Biochemist: The site on this MltR family transcriptional regulator from Gammaproteobacteria is largely helical, with methionines, leucines and aromatic rings scattered among polar and charged side chains. How does a 74-residue minibinder cover the greasy parts while accommodating the rest?

The target sequence is: MSTNQNGNNNPVMEKMNEFTEFWEQLADENDRGVALSAGEMFSELLKEMLLRKLSDTKESKALIEGFNAPIGTYSARIKLAYALSYITEDEKKDLECIRKIRNEFAHSWRKVSFEDTKVVAQCKNLIHCDEDLKSPLSHLYRPPREQFNIGCTKLSHALLTHYLQDV

The starting binder is: SKLKKYIVEELKKKRPDIEFGGEFSKEELIEIFSDVFDIVFDFYASGLADEDFSLDNLPYDYFKYYFEIINGED

The predicted pose of the binder on its target:
């Protein structure tokens, strides 16, 4: 057993471990749990990205987090991150798809699943494929839950790469 | 696992001098993070995954194997 000397105070590896632990907790989670938790994780990551770009003051924190913060919602955080060019247009579209999926699960008192029509439609939008071989084979059916997992993986990679370049 | 072994083999081809569990700069950690991403999706896109392989744990598998490989864990 070998322990990597990168680990104890390395902000990159610390952040990677956070994401590993987060996704481990969701490995057997039901549809609602996965969608709600993924939405919260991306919203919190955007919060962290935005706060790192602002001065370290209570005024900056009050804009972004806490009760009644003007930029305290997932939607507001997406808009600001895009307006500041911290995320690309494709990343913005994917974040919006996840927000809409999360909202379908959050706003319905009735049972919702990844097979719900509105959720299925948004899962299709998460898988942006060009015609090359890097995408999952476009002709093969993949259940909407798997499309969501693919989209979350791609989006997690993109946003973490942005975040880690600033640490 | 079959995916982890694939990642290790493909990383070694791309970075012949890589020492798993060694010290990496910030830039190297980010570059390997991108390399692992490409390799993972190539594994699935190429059809190397078995028919019964589930993608339900894909986000976890990706981050887990990156973390294990960087730390030199078997």
């Amino acid at each position: 057993m070998s322990t990597n000397q990168n680990g104890n105070n390395n902000p990159v590896m610390e952040k990677m471990n956070e994401f590993t632990e987060f996704w481990e907790q969701l490995a057997d989670e039901n549809d609602r749990g996965v969608a709600l938790s993924a939405g919260e994780m991306f919203s919190e990551l955007l919060k962290e990205m935005l706060l790192r770009k602002l001065s370290d003051t209570k005024e900056s924190k009050a804009l972004i987090e806490g009760f009644n913060a003007p930029i305290g919602t997932y939607s507001a955080r997406i808009k600001l991150a895009y307006a500041l060019s911290y995320i690309t247009e494709d990343e913005k579209k994917d974040l919006e798809c996840i927000r809409k999926i999360r909202n379908e699960f959050a706003h319905s008192w009735r049972k919702v699943s990844f097979e719900d029509t509105k959720v299925v439609a948004q899962c299709k939008n998460l898988i942006h494929c060009d015609e090359d071989l890097k995408s999952p084979l476009s002709h093969l059916y993949r259940p909407p839950r798997e499309q969501f997992n693919i989209g979350c993986t791609k989006l997690s990679h993109a946003l973490l790469t942005h975040y880690l370049q600033d640490v | 696992s079959k995916l982890k072994k694939y990642i290790v083999e493909e990383l070694k081809k791309k970075r012949p001098d890589i020492e798993f569990g060694g010290e990496f700069s910030k830039e190297e950690l980010i570059e390997i993070f991108s390399d692992v991403f490409d390799i993972v999706f190539d594994f699935y896109a190429s059809g190397l995954a078995d028919e019964d392989f589930s993608l339900d744990n894909l986000p976890y598998d990706y981050f887990k194997y990156y973390f294990e490989i960087i730390n030199g864990e078997d």

Structural biologist: It lays its second and third helices, and the loop between them, across that surface. All the structures and effects we discuss come from prediction, with no binding measurements behind them.

Biochemist: Take Phe41Leu/Asp56Ile. In the binder's second helix, Phe41 rests on target Ile150, Thr153 and Lys154, while Asp56, in the loop, sits near the like charge of target Glu146. If built, would this variant beat the starting binder?

Structural biologist: Probably not; they'd be even. Leu41 touches target Asp132 instead. Ile56 meets target Arg145 and keeps the backbone hydrogen bond to Asn149. Relief of repulsion may offset lost packing, but the start remains the parent sequence.

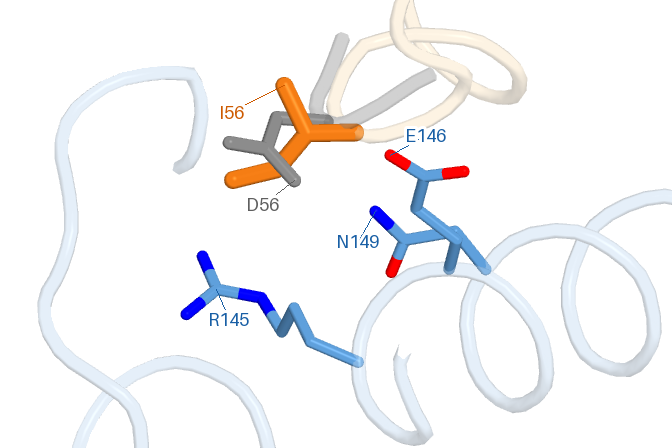
Asp56Ile near target Arg145, Glu146 and Asn149, with the old side chain gray, the new one orange and target residues blue. These views use one predicted model apiece and draw its polar contacts as dashes; some don't hold up in repeat predictions, and the text doesn't count them.

Biochemist: In the third helix, Lys64 grazes target Thr20, and Phe67 lies against target Met13 and Asn17. Should I worry that Lys64Leu/Phe67Gln might wreck binding?

Structural biologist: No, it should enhance it. Leu64 settles onto Thr20, and Gln67 keeps the ring's neighbours while hydrogen bonding to Asn17 and Thr20. The backbone of binder Phe53 also bonds to target Arg142. An amide plausibly suits this polar patch, though neither substitution can take sole credit. This becomes the parent sequence.

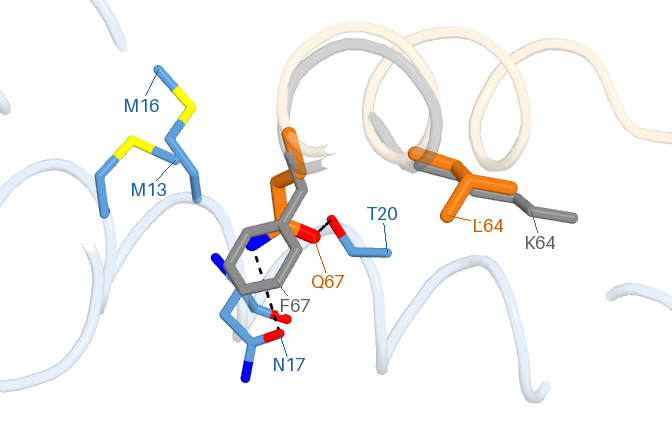
Phe67Gln and Lys64Leu with target Met13, Met16, Asn17 and Thr20.

Biochemist: Phe33, in the second helix, contacts target Met16, His157 and Leu160. Does Phe33Leu bind more tightly than the parent sequence?

Structural biologist: No, less tightly, by the prediction. Leu33 keeps Met16 and His157, but both it and binder Phe63 lose Leu160. The smaller side chain probably underfills this hydrophobic space.

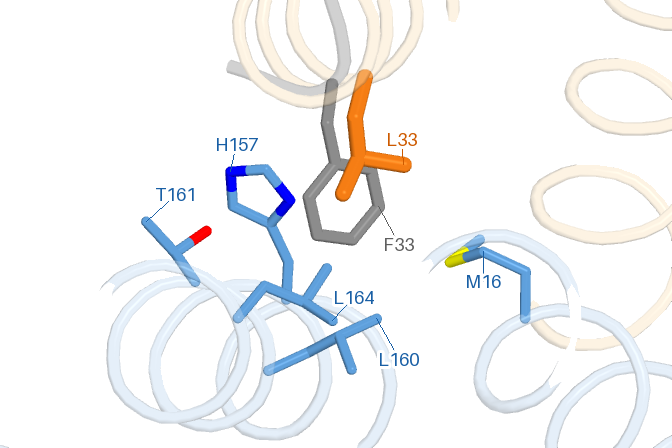
Phe33Leu among target Met16, His157 and Leu160.

Biochemist: Phe63, in the third helix, sits among target Met16, Phe19, Thr20, Trp23, Ser156 and Leu160, sharing neighbours with Phe33. What happens with Phe33Tyr/Phe63Tyr?

Structural biologist: Binding probably deteriorates sharply. Tyr33 retains its contacts, but Tyr63 shifts to target Met16, Asn17 and Thr20, and binder Leu58 and Pro59 lose some packing. A hydroxyl may be hard to bury in that pocket, though the pair doesn't isolate the cause.

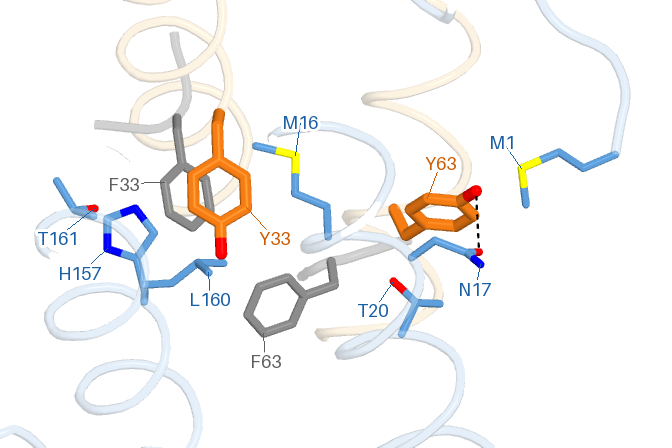
Phe63Tyr and Phe33Tyr with target Met16, Asn17, Thr20, His157 and Leu160.

Biochemist: Leu58, early in the third helix, touches target Asn149, Ile150 and Thr153. Would Leu58Arg outdo the parent sequence?

Structural biologist: Probably not; it would fall short. Arg58 only brushes target Ala27, and the binder's loop loses backbone hydrogen bonds to target Arg142 and Asn149. A long, charged side chain seems unable to take leucine's snug seat.

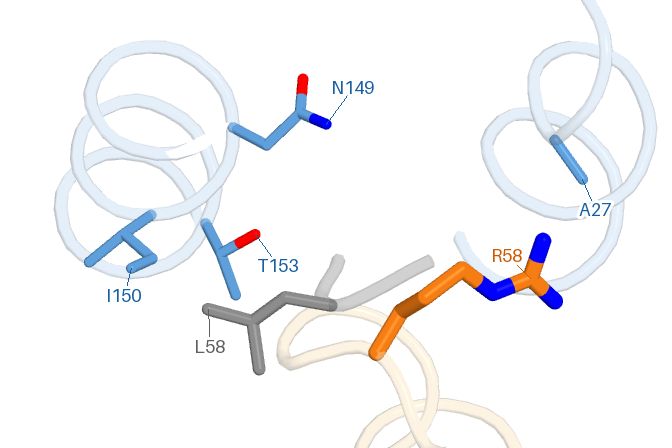
Leu58Arg with target Ala27, Asn149, Ile150 and Thr153.

Biochemist: Ser54, in the loop, hardly reaches target Glu146. Is Ser54Asp a threat to binding?

Structural biologist: No, it should strengthen it, and this becomes the parent sequence. The contacts don't explain why. Asp54 has no stable partner on the target, binder Phe53 loses its bond to target Arg142, and binder Leu55 leaves Arg142 and Ile150. An effect on the loop's own shape is one possibility.

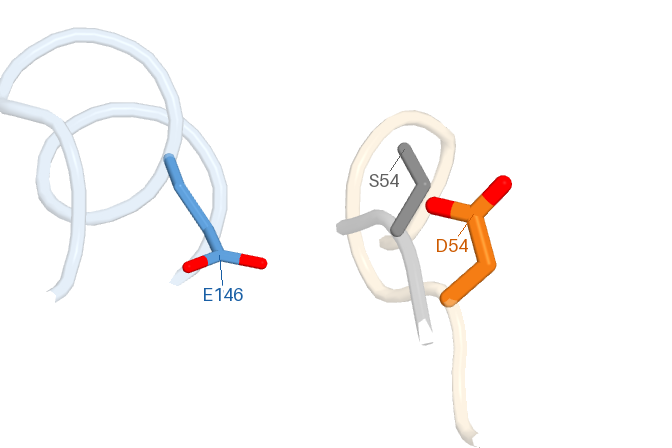
Ser54Asp near target Glu146.

Biochemist: With Phe33 on target Met16, His157 and Leu160, and Leu64 on target Thr20, does Phe33Leu/Leu64Ala bind more tightly?

Structural biologist: No, the prediction is far weaker binding. Leu33 misses His157 and Ala64 scarcely reaches Thr20, while other contacts rearrange. The drop exceeds that for Phe33Leu alone, hinting that Leu64 contributes, although the parent sequence has changed in between.

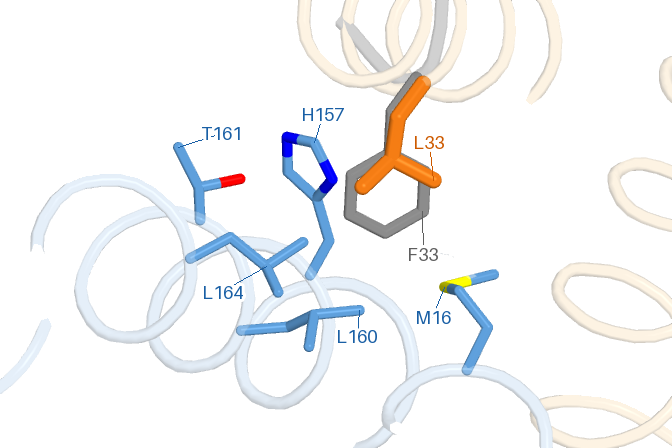
Phe33Leu, from the Phe33Leu/Leu64Ala variant, near target Met16, His157 and Leu160.

Biochemist: In this parent sequence, Phe63 is enclosed by target Phe19, Thr20, Trp23, Ser156 and Leu160. What does Phe63Tyr do by itself?

Structural biologist: Predicted binding falls steeply, and no reliable bound arrangement emerges. The hydroxyl alone is enough for that, presumably because the pocket lacks room or a suitable partner for it.

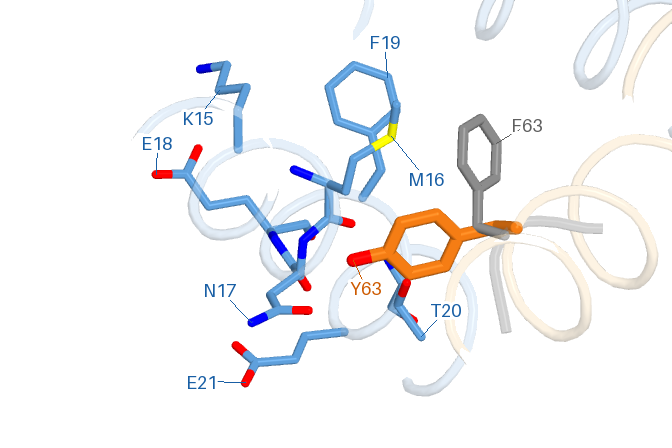
Phe63Tyr, overlaid on the parent sequence's pose, near target Met16, Asn17, Phe19 and Thr20.

Biochemist: Tyr44, in the second helix, leans on target Leu133 and Leu137. Would Tyr44Phe beat the parent sequence?

Structural biologist: Probably not; it would fall far short, with no convincing placement on the target. Here the hydroxyl appears valuable, but contacts with leucines don't tell us why.

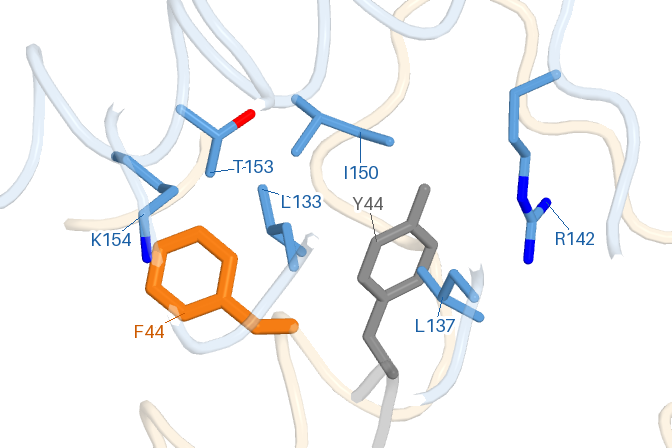
Tyr44Phe, overlaid on the parent sequence's pose, near target Leu133, Leu137 and Arg142.

Biochemist: Leu64 touches only target Thr20. Should I be uneasy about Leu64Tyr?

Structural biologist: Yes, binding is predicted to worsen greatly. Tyr64 still lies on Thr20, and some contacts even appear elsewhere, so the contacts leave this unexplained. Perhaps the ring is too bulky here.

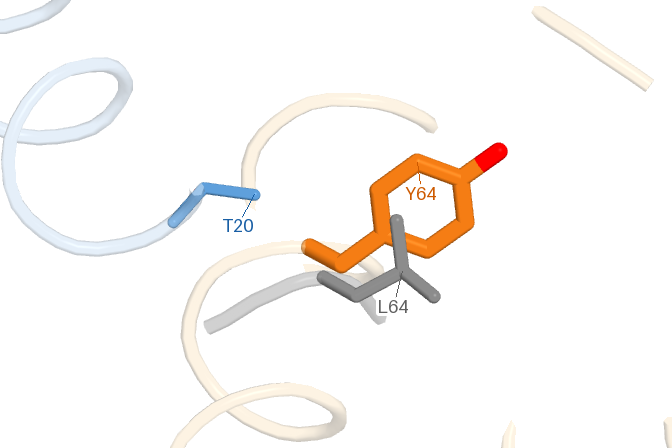
Leu64Tyr beside target Thr20.

Biochemist: Tyr60, in the third helix, spans target Thr20, Trp23 and Glu24. Is binding tighter with Tyr60Leu?

Structural biologist: No, it is expected to be weaker. Leu60 holds Trp23 and Glu24 but gives up Thr20, and binder Tyr62 stops packing against target His157. A broad ring probably covers this stretch of helix better.

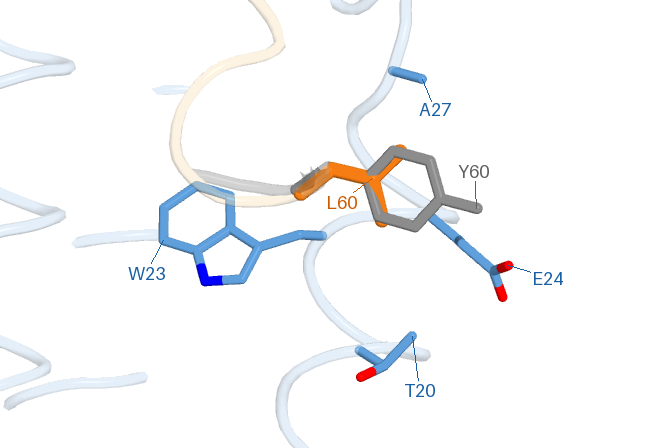
Tyr60Leu with target Thr20, Trp23, Glu24 and Ala27.

Biochemist: Ile30, in the second helix, meets target Leu164. How does binding respond to Ile30His?

Structural biologist: It probably deteriorates a great deal, even though His30 touches both Leu164 and neighbouring Gln165. A polar ring may be a poor replacement for a branched hydrocarbon against leucine.

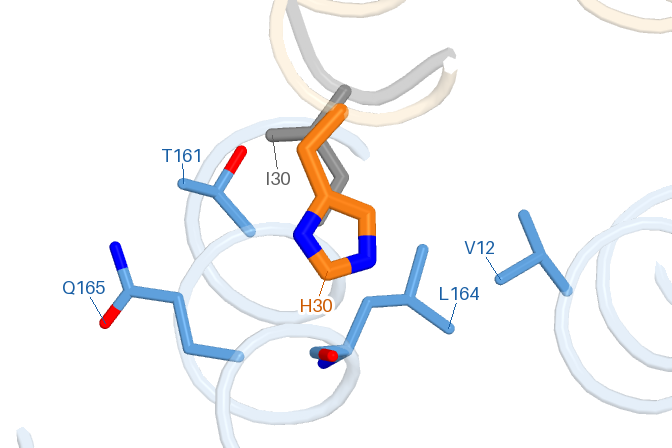
Ile30His near target Val12, Thr161, Leu164 and Gln165.

Biochemist: Back to Phe33, between target Met16, His157 and Leu160. Would a Phe33Lys variant come out ahead?

Structural biologist: Probably not; it would trail badly, and the binder cannot be placed with confidence. Lysine would remove the ring and put a charge among largely nonpolar neighbours, both likely to be costly.

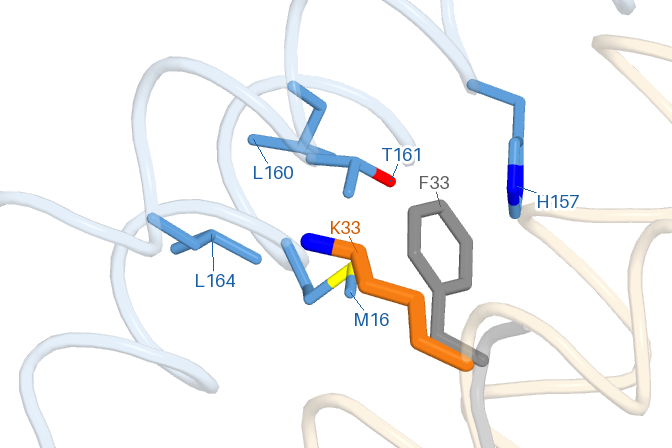
Phe33Lys, overlaid on the parent sequence's pose, among target Met16, His157 and Leu160.

Biochemist: One helical turn along, Phe37 lies against target Lys154 and His157. Could Phe37Gln spoil binding?

Structural biologist: Yes, it is predicted to suffer severely. Gln37 keeps His157 but loses Lys154. Those residues are polar, yet lysine's hydrocarbon stem and histidine's flat face may offer a good bed for an aromatic ring.

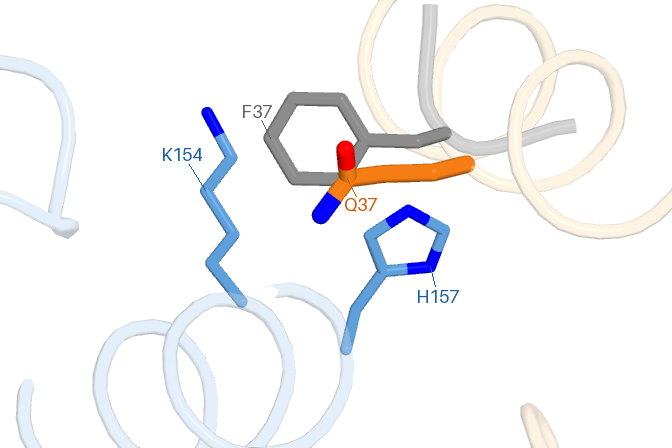
Phe37Gln beside target Lys154 and His157.

Biochemist: Does Phe63Met, replacing the ring amid target Phe19, Thr20, Trp23, Ser156 and Leu160, give a tighter complex?

Structural biologist: No, a much looser one in the prediction. Met63 reaches Phe19, Thr20 and Leu160 but misses Trp23 and Ser156. Being hydrophobic seems insufficient without the ring's shape.

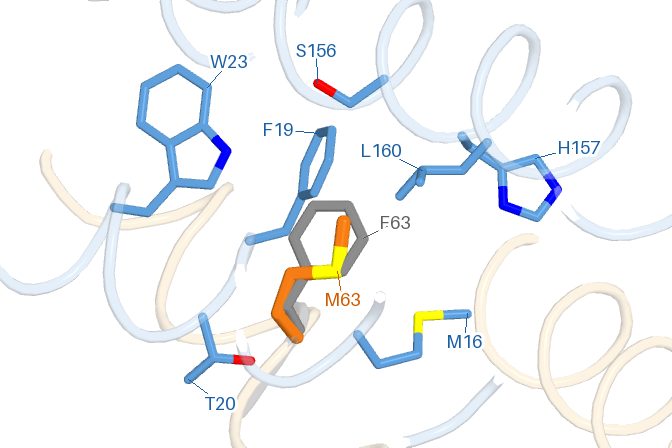
Phe63Met among target Phe19, Thr20, Trp23, Ser156 and Leu160.

Biochemist: What about Phe37Tyr/Phe63Glu, changing both the ring on target Lys154 and His157 and the ring in the target's Phe19 and Trp23 pocket?

Structural biologist: Binding probably declines drastically, and no trustworthy pose is found. Burying a carboxylate at binder position 63 is the likelier problem, but Tyr37 can't be judged separately.

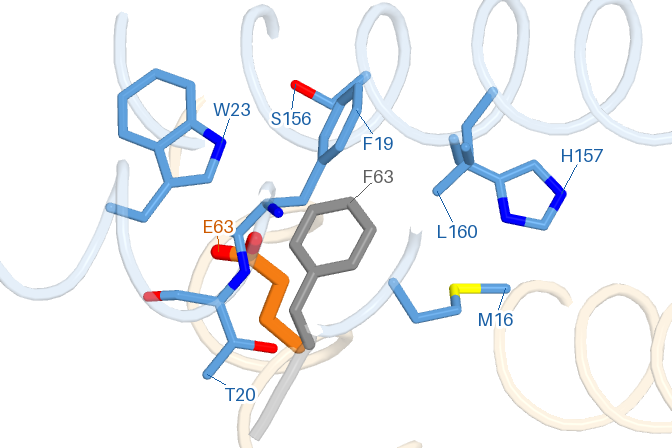
Phe63Glu, overlaid on the parent sequence's pose, among target Phe19, Trp23, Ser156 and Leu160.

Biochemist: Phe63Tyr/Leu64Lys alters that same pocket ring and restores the original lysine where leucine covers target Thr20. Would it surpass the parent sequence?

Structural biologist: Probably not, and by a wide margin. Tyr63 moves to target Met16, Asn17 and Thr20, hydrogen bonding to Asn17. Lys64 has no lasting contact, and binder Gln67 loses its bond to Thr20. Tyrosine seems to satisfy its hydroxyl at the price of leaving the pocket.

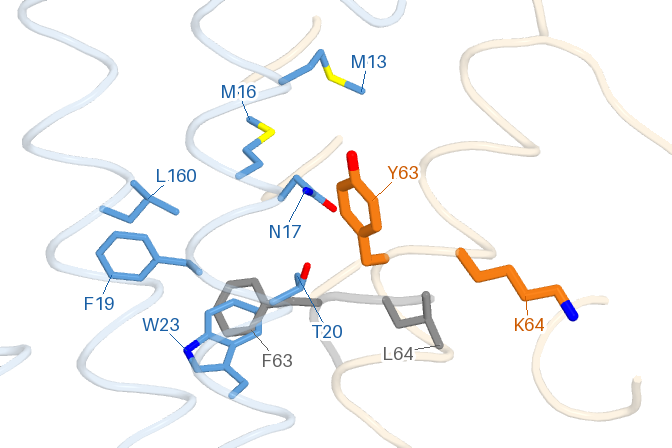
Phe63Tyr and Leu64Lys with target Met16, Asn17, Phe19, Thr20 and Trp23.

Biochemist: Ile30 contacts target Leu164, and Leu58 contacts target Ile150 and Thr153. Should Ile30Lys/Leu58Thr concern me?

Structural biologist: Yes, predicted binding is far worse, with no dependable pose. Both substitutions put polar groups where aliphatic side chains sat, echoing histidine at 30 and arginine at 58, but their shares of the loss can't be separated.

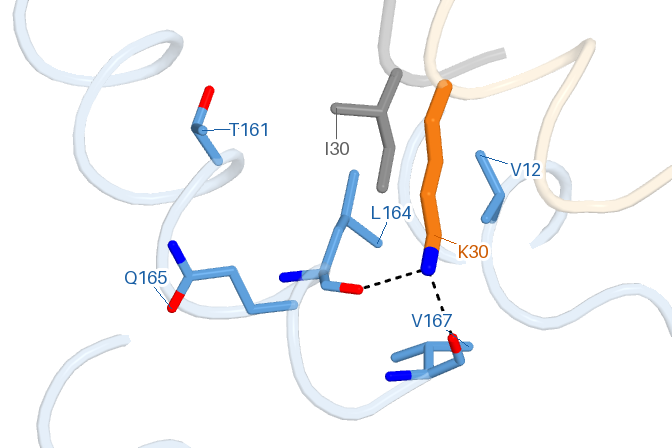
Ile30Lys, overlaid on the parent sequence's pose, near target Val12, Leu164 and Gln165.

Biochemist: Which design comes out best overall?

Structural biologist: The one carrying Ser54Asp/Lys64Leu/Phe67Gln. It is predicted to bind far better than the start, with a confidently modelled interface.

Its sequence is: SKLKKYIVEELKKKRPDIEFGGEFSKEELIEIFSDVFDIVFDFYASGLADEDFDLDNLPYDYFLYYQEIINGED

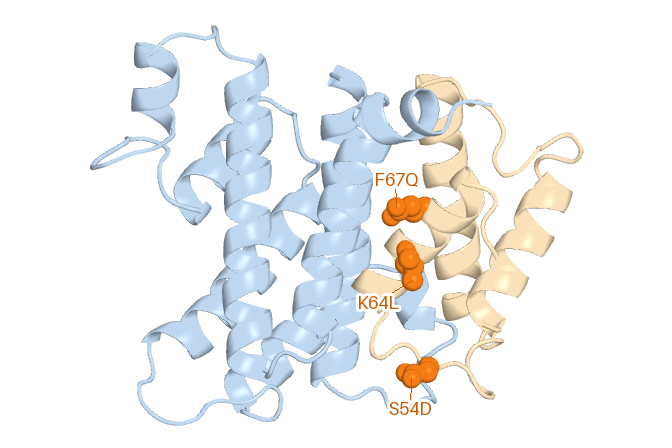
The whole final complex, with the target pale blue, the binder pale orange and side chains that differ from the start as orange spheres.

Biochemist: So what does this target want from a binder?

Structural biologist: The predictions favor a core of phenylalanines: binder Phe63 in the pocket lined by target Phe19, Trp23 and Leu160, Phe33 against target Met16, His157 and Leu160, and Phe37 over target Lys154 and His157. Around them, they favor aliphatic side chains at binder positions 30 and 58, facing target Leu164 and Ile150, and tyrosines at 44 and 60, on the target's Leu133 and Trp23 patches.

At the polar edge, they prefer binder Leu64 together with Gln67, whose amide bonds to target Asn17 and Thr20. They also prefer Asp54 in the binder's loop, for reasons the contacts don't reveal.

They argue against shrinking or charging the core rings, putting polar side chains on the aliphatic seats, or placing tyrosine at 64. Even the exchange of phenylalanine and tyrosine needs care, since predicted binding drops sharply when a hydroxyl is added at 63 or removed at 44.